The target is the ribonuclease VapC from Actinomycetes: MTLIVDANVLVAVMNRKDKRHSEMQALLSARTDDFVVTPYVVAEVTYLLQKYAGAQAEIQFMEAVRDGVFREEFHPDDATRIIELMKQFASFPLGAADASVIAVAERLHVSDIATADQHFRAVRTAGLDYINVIP

Our starting nanobody, numbered sequentially along its chain, is: EVQLVESGGGLVQPGGSLRLSCAASGFNFGLHDMSWVRQAPGKGLEWIGRITFLGSTDYNPSLQSLVTISRDNSKNTLYLQMNSLRAEDTATYYCARNAPDDEELYDYWGQGTTVTVSS

This is the structural model for those sequences.
Amino acid sequence: MTLIVDANVLVAVMNRKDKRHSEMQALLSARTDDFVVTPYVVAEVTYLLQKYAGAQAEIQFMEAVRDGVFREEFHPDDATRIIELMKQFASFPLGAADASVIAVAERLHVSDIATADQHFRAVRTAGLDYINVIP
Amino acid sequence: EVQLVESGGGLVQPGGSLRLSCAASGFNFGLHDMSWVRQAPGKGLEWIGRITFLGSTDYNPSLQSLVTISRDNSKNTLYLQMNSLRAEDTATYYCARNAPDDEELYDYWGQGTTVTVSS
Repeated sequence: MTLIVDANVLVAVMNRKDKRHSEMQALLSARTDDFVVTPYVVAEVTYLLQKYAGAQAEIQFMEAVRDGVFREEFHPDDATRIIELMKQFASFPLGAADASVIAVAERLHVSDIATADQHFRAVRTAGLDYINVIP
Repeated sequence: EVQLVESGGGLVQPGGSLRLSCAASGFNFGLHDMSWVRQAPGKGLEWIGRITFLGSTDYNPSLQSLVTISRDNSKNTLYLQMNSLRAEDTATYYCARNAPDDEELYDYWGQGTTVTVSS
């Protein structure tokens, strides 16, 4: 099974001082899914970790990506779908990183998204029957 | 289908060094805290140390100067480096997966690898 993982979950997992750290580690470690991240999410996570947790946490995250703990999923055509989603949800607004999560979920036919942002529940797209927000 | 398989045990002379490996499969190794535990013949289990999935280590104080735990998440492998080995370090060495919410619980164990320290 495949789980698309949003930036806020990853930041909590990689920052031991985050108030949700233990919750999010337990959430992911209990699963055997292939964890997928987008390059847009990776960039956002590295920025947030450097800012709030320090360079060691940022390096540890990139080591996890290198080692396949989080599989980075990239396709050059994703940008087209990301733009469409950002336009469709402009009033939200839907940022590029969040749109990339949805675009990759559509392309991979994955309904399960790990995020602390409950606003994902409001997203409806023609590319997925539903989005299952986890937790 | 969680599997933990230790290797690298054998006969070693006092004062020698040995590196044990634990090959992990069937779970997301890079998100789990892991431990080494040993059992000397006729004795109870003795905790050696733990490494978090983020790489932080915590050791049994009586062994801290003699052991180093490391991991390579790209190879799904846990390591135990032992130095300055003594006859009292003769034991079966196990790797174990820590339960996510309790560092004192182990939900899966390997079969063990035997280290004998003898002249």

Every structure and outcome I describe is computed by a prediction model rather than measured, and real binding may differ.

## Step 1: F53Y

We begin in the binder's CDR2 with F53Y, where Phe53 rests against the target's Val13, His21 and Gln25. The variant is predicted to bind about as strongly as the starting design, which remains our incumbent, the best so far. Tyr53 adds a hydrogen bond to the backbone of Val13 but lets go of His21, and binder Pro100 leaves target Ala26. Gain and loss may simply cancel.

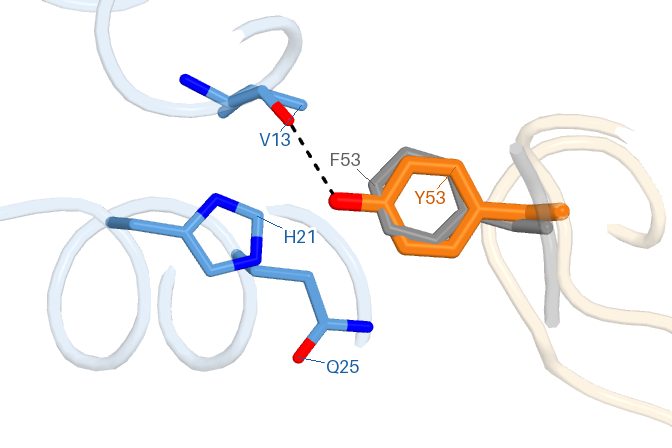
F53Y, with the old side chain in gray, the new one in orange, and target Val13, His21 and Gln25 in blue. Only one of the repeated predictions is pictured each time, with dashes for its possible hydrogen bonds; the discussion ignores those that don't recur across predictions.

## Step 2: L31M

Now to CDR1 and L31M. The binder's Leu31 lies against target Leu28, Ser29, Phe35 and Val69. Predicted affinity improves, so this variant becomes the incumbent. Met31 trades Val69 for Phe70, keeps the other contacts, and hydrogen-bonds through its backbone to target Gln25. Elsewhere, binder Asn28 meets target Thr32 and binder Asn73 meets target Val69, while binder Pro100 loses target Ala26. Flexible methionine probably settles into this largely hydrophobic patch more easily than branched leucine.

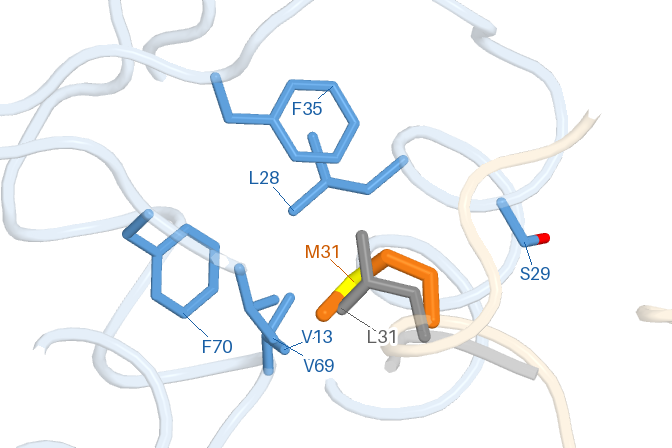
L31M beside target Leu28, Ser29, Phe35, Val69 and Phe70.

## Step 3: H32Y

Next door, the binder's His32 touches target Ser29 and hydrogen-bonds to its backbone. Introduce H32Y and what you get is a steep decline in predicted binding, so histidine stays. The variant cannot be placed reliably on the target, leaving no new contacts to inspect. Perhaps the longer tyrosine cannot make that backbone bond in the space available.

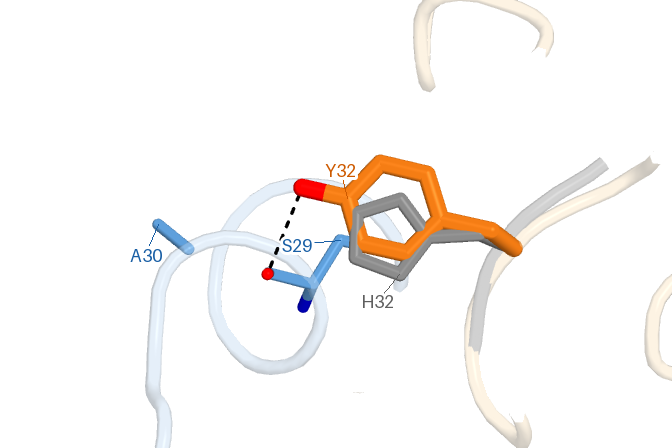
H32Y with target Ser29 and Ala30.

## Step 4: P100L

In CDR3, P100L replaces a proline that only grazes target Ser29. The variant is expected to bind less strongly, and the incumbent stands. Leu100 actually sits more closely against Ser29, so the contacts don't explain the result. One possibility is that proline's rigid ring helps hold the loop in shape.

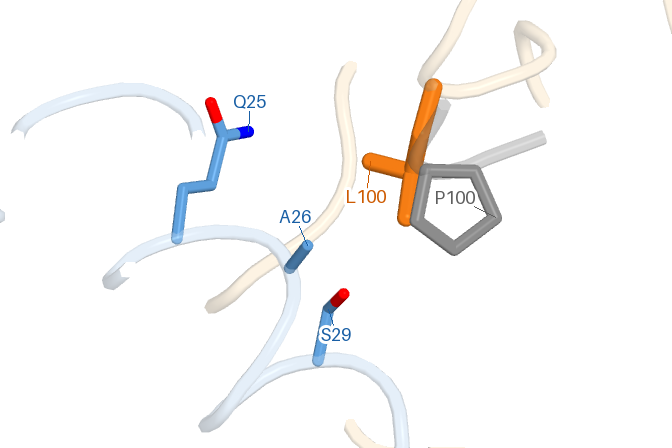
P100L near target Gln25, Ala26 and Ser29.

## Step 5: L54Q

Back in CDR2 we have L54Q. The binder's Leu54 leans on target Met14, and its backbone hydrogen-bonds to target Gln60. Computed affinity is compromised, and we keep leucine. Yet Gln54 retains those contacts, presses against target Arg16 and Gln60, and hydrogen-bonds to Arg16, while binder Ser56 also bonds to Gln60. Across the interface, though, binder Asn28 loses its hold on target Thr32 and Asp33. That loss, or the cost of putting a polar amide against methionine, may outweigh the additions.

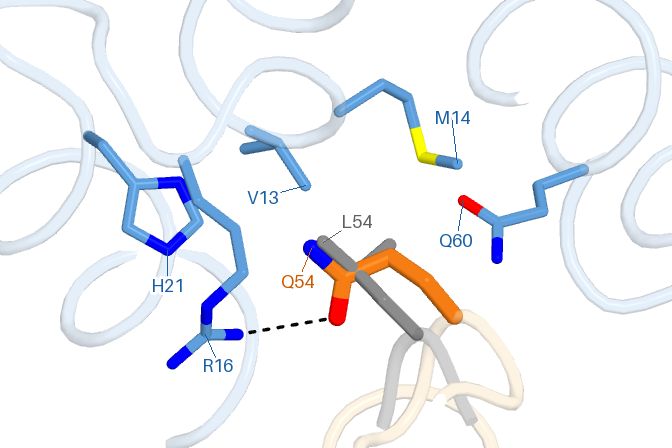
L54Q among target Met14, Arg16 and Gln60.

## Step 6: L54W

L54W puts tryptophan in place of the same leucine, beside target Met14 and Gln60. Make this replacement and you get a large drop in modelled binding, so the incumbent is unchanged. No trustworthy bound arrangement emerges. Taken together with glutamine, this suggests a site suited to a hydrophobic side chain of moderate size.

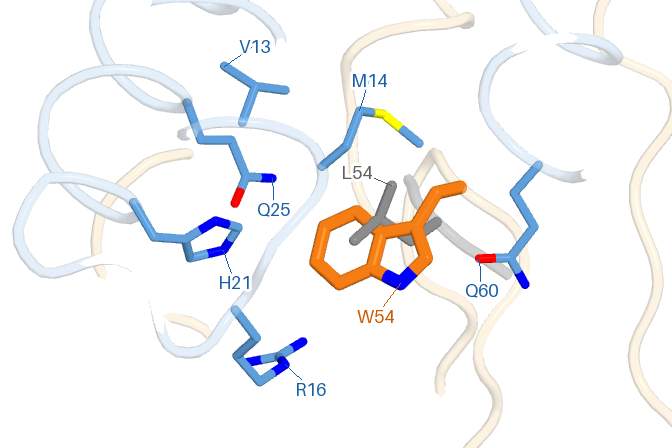
L54W with target Val13, Met14, Arg16, His21, Gln25 and Gln60.

## Step 7: M31H

M31H changes the binder methionine that contacts target Leu28, Ser29, Phe35 and Phe70 and bonds through its backbone to Gln25. The variant is predicted to bind far less strongly, and Met31 stays. Its position on the target is uncertain. A stiff, polar ring is probably a poor match for a patch that accepts both leucine and methionine.

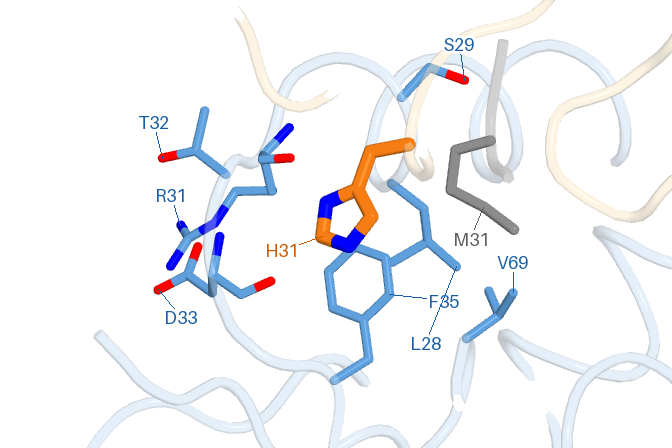
M31H near target Leu28, Ser29, Phe35 and Val69.

## Step 8: E103K

E103K reverses a charge in CDR3, where the binder's Glu103 has no lasting contact with the target. Expected affinity improves, and Lys103 joins Met31 in the incumbent. The lysine forms a hydrogen bond to target Gln25. Its long side chain can donate hydrogen bonds, which glutamate normally cannot, and that may be the advantage, although the change in charge could also contribute.

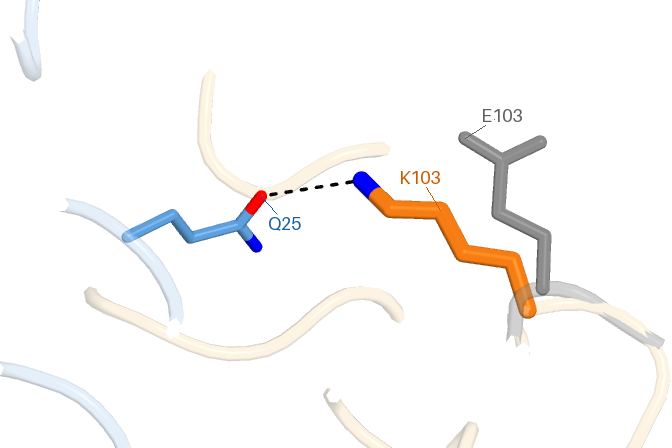
E103K and target Gln25.

## Step 9: F53Y

Here is F53Y again, now in a binder carrying Met31 and Lys103. Phe53 still lies against target Val13, His21 and Gln25. Add the hydroxyl and what you get is a decline in predicted binding, so phenylalanine remains. As before, Tyr53 bonds to the Val13 backbone and gives up His21. This time binder Met31 and Asp33 also lose their hydrogen bonds to target Gln25, although binder Leu54 gains contact with target Arg16. The disturbance around Gln25 may be why a once neutral replacement now carries a cost.

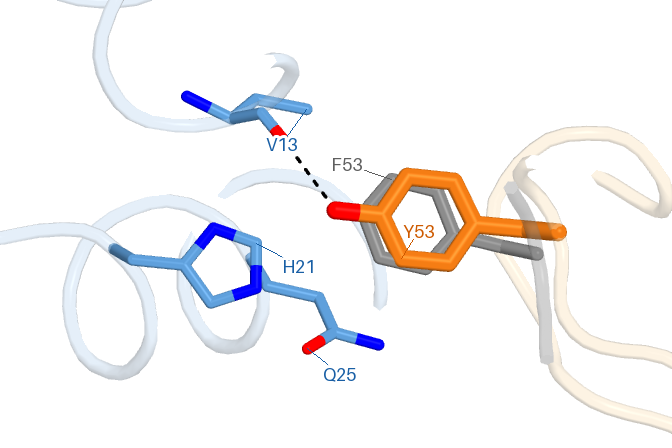
F53Y alongside target Val13, His21 and Gln25.

## Step 10: G30A

G30A adds a methyl group in CDR1, where the binder's Gly30 just brushes target Val69. The variant is expected to bind much less strongly, and we keep glycine. Ala30 makes firmer contact with Val69, but binder Asn28 loses its packing against target Thr32 and Phe35 and its bond to the backbone of target Asp33. Glycine's small size or backbone freedom probably lets the loop seat that asparagine.

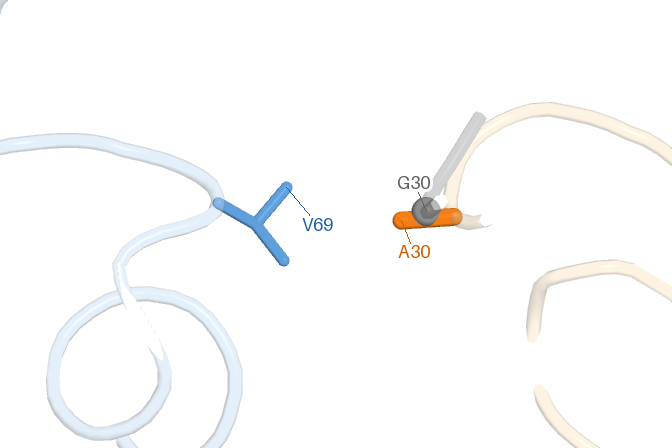
G30A next to target Val69.

## Step 11: N28E

That brings us to N28E. The binder's Asn28 hydrogen-bonds to the backbone of target Arg31 and Asp33 and rests on target Thr32 and Phe35. Predicted affinity is severely compromised, so the incumbent holds. We have no dependable complex to read, but glutamate is longer, is charged and lacks the amide's hydrogen bond donor, any of which could spoil the fit to that backbone.

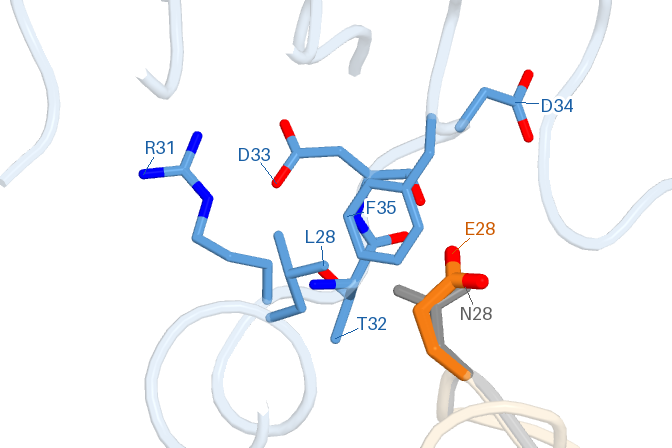
The N28E variant laid onto the earlier design's pose, with target Arg31, Thr32, Asp33 and Phe35.

## Step 12: N28Y

N28Y exchanges the same asparagine, with its contacts to target Arg31, Thr32, Asp33 and Phe35, for an aromatic residue. Introduce it and computed binding falls sharply, so Asn28 is retained. Again the binder finds no convincing placement. Since neutral tyrosine fares badly too, charge is unlikely to be the whole story, and the site seems to favor a compact amide.

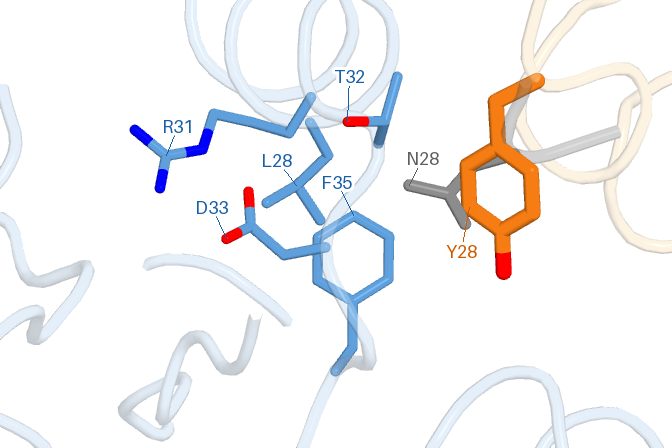
N28Y with target Leu28, Arg31, Thr32, Asp33 and Phe35.

## Step 13: F53D

With F53D, aspartate replaces the binder's ring against target Val13, His21 and Gln25. The variant is predicted to bind far more weakly, and we leave it behind. How it would sit is unresolved. Tyrosine kept much of the packing here, whereas a short, charged side chain presumably gives it up and is costly to remove from water.

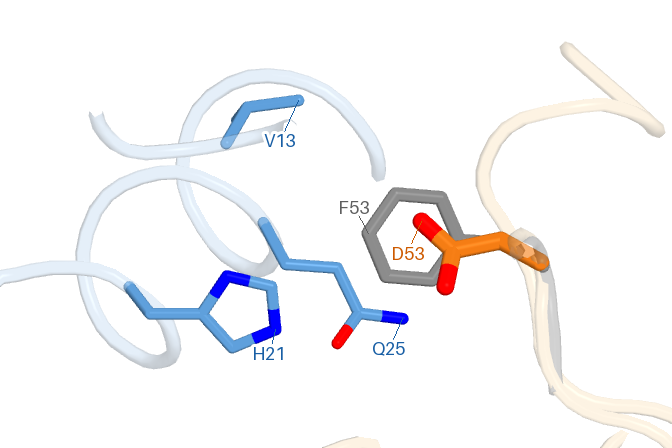
The F53D variant overlaid on the earlier design's pose, with target Val13, His21 and Gln25.

## Step 14: D33Y

D33Y concerns the binder's own Asp33, in CDR1, which hydrogen-bonds to target Gln25. Modelled affinity is heavily compromised, and aspartate stays. Without a reliable bound structure, I can only suggest that tyrosine forfeits that bond and crowds the neighboring binder residues around Gln25.

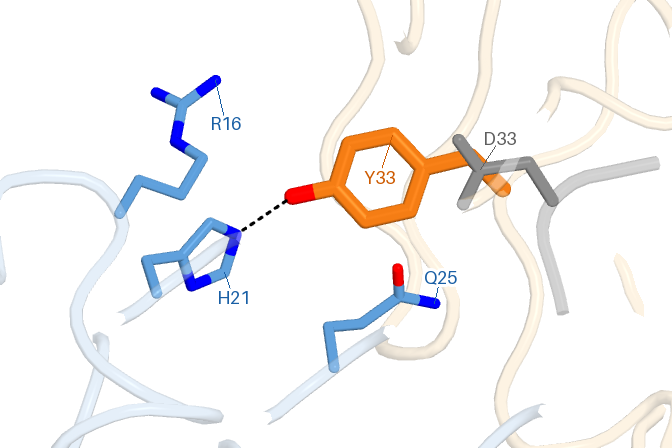
D33Y near target Arg16, His21 and Gln25.

## Step 15: T52D

In CDR2, T52D replaces a threonine that makes no consistent contact with the target. Introduce it and what you get is an improvement in predicted binding, and a new incumbent. Asp52 forms a salt bridge with target Arg16, and binder Leu54 now rests against that arginine as well. Pairing the charges likely adds attraction and may steady the arginine beside the leucine.

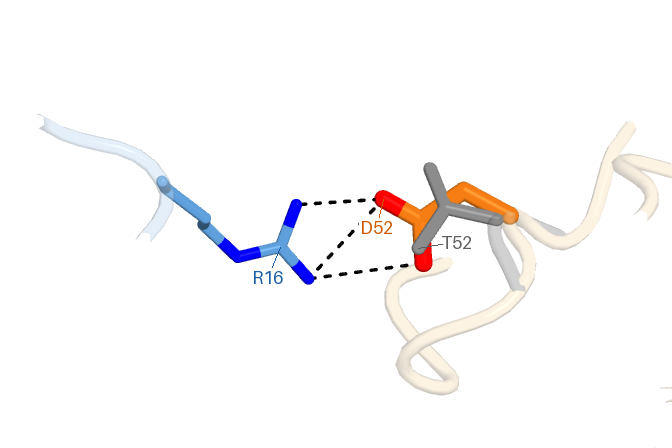
T52D and target Arg16.

## What the predictions favor

The best design overall carries L31M/T52D/E103K: EVQLVESGGGLVQPGGSLRLSCAASGFNFGMHDMSWVRQAPGKGLEWIGRIDFLGSTDYNPSLQSLVTISRDNSKNTLYLQMNSLRAEDTATYYCARNAPDDKELYDYWGQGTTVTVSS

It is predicted to bind far better than the starting nanobody, with moderate confidence in the modelled interface.

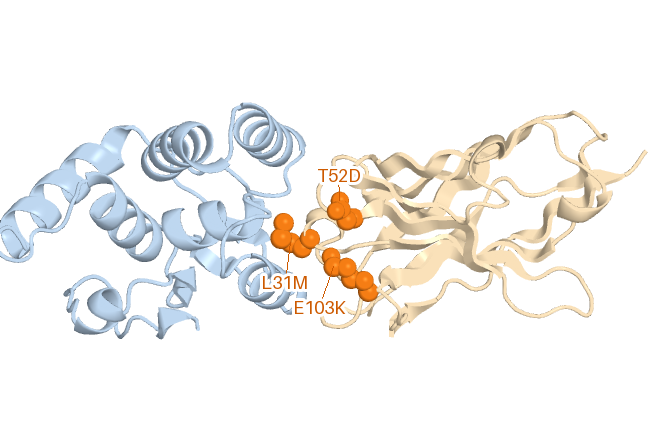
The whole final complex, with the target in pale blue, the binder in pale orange and the L31M/T52D/E103K side chains as orange spheres.

So what does this target want? In the binder's CDR1, the predictions favor a compact amide at 28 to bond with the target's backbone, glycine at 30, and a flexible hydrophobic side chain at 31 against target Leu28 and Phe70. They also favor keeping binder His32 for the backbone of target Ser29, and binder Asp33 for target Gln25.

In CDR2, they favor a negative charge at 52 facing target Arg16, phenylalanine at 53 against target Val13 and His21, and a medium-sized hydrophobic residue at 54 on target Met14. In CDR3, they prefer proline at 100 and a long hydrogen bond donor at 103 that reaches target Gln25.

They argue against bulky aromatics at binder positions 28, 32, 33 and 54, acidic residues at 28 and 53, and polar replacements at 31 and 54. And be wary of any new contact that comes at the expense of the hydrogen bonds around binder Asn28 or target Gln25.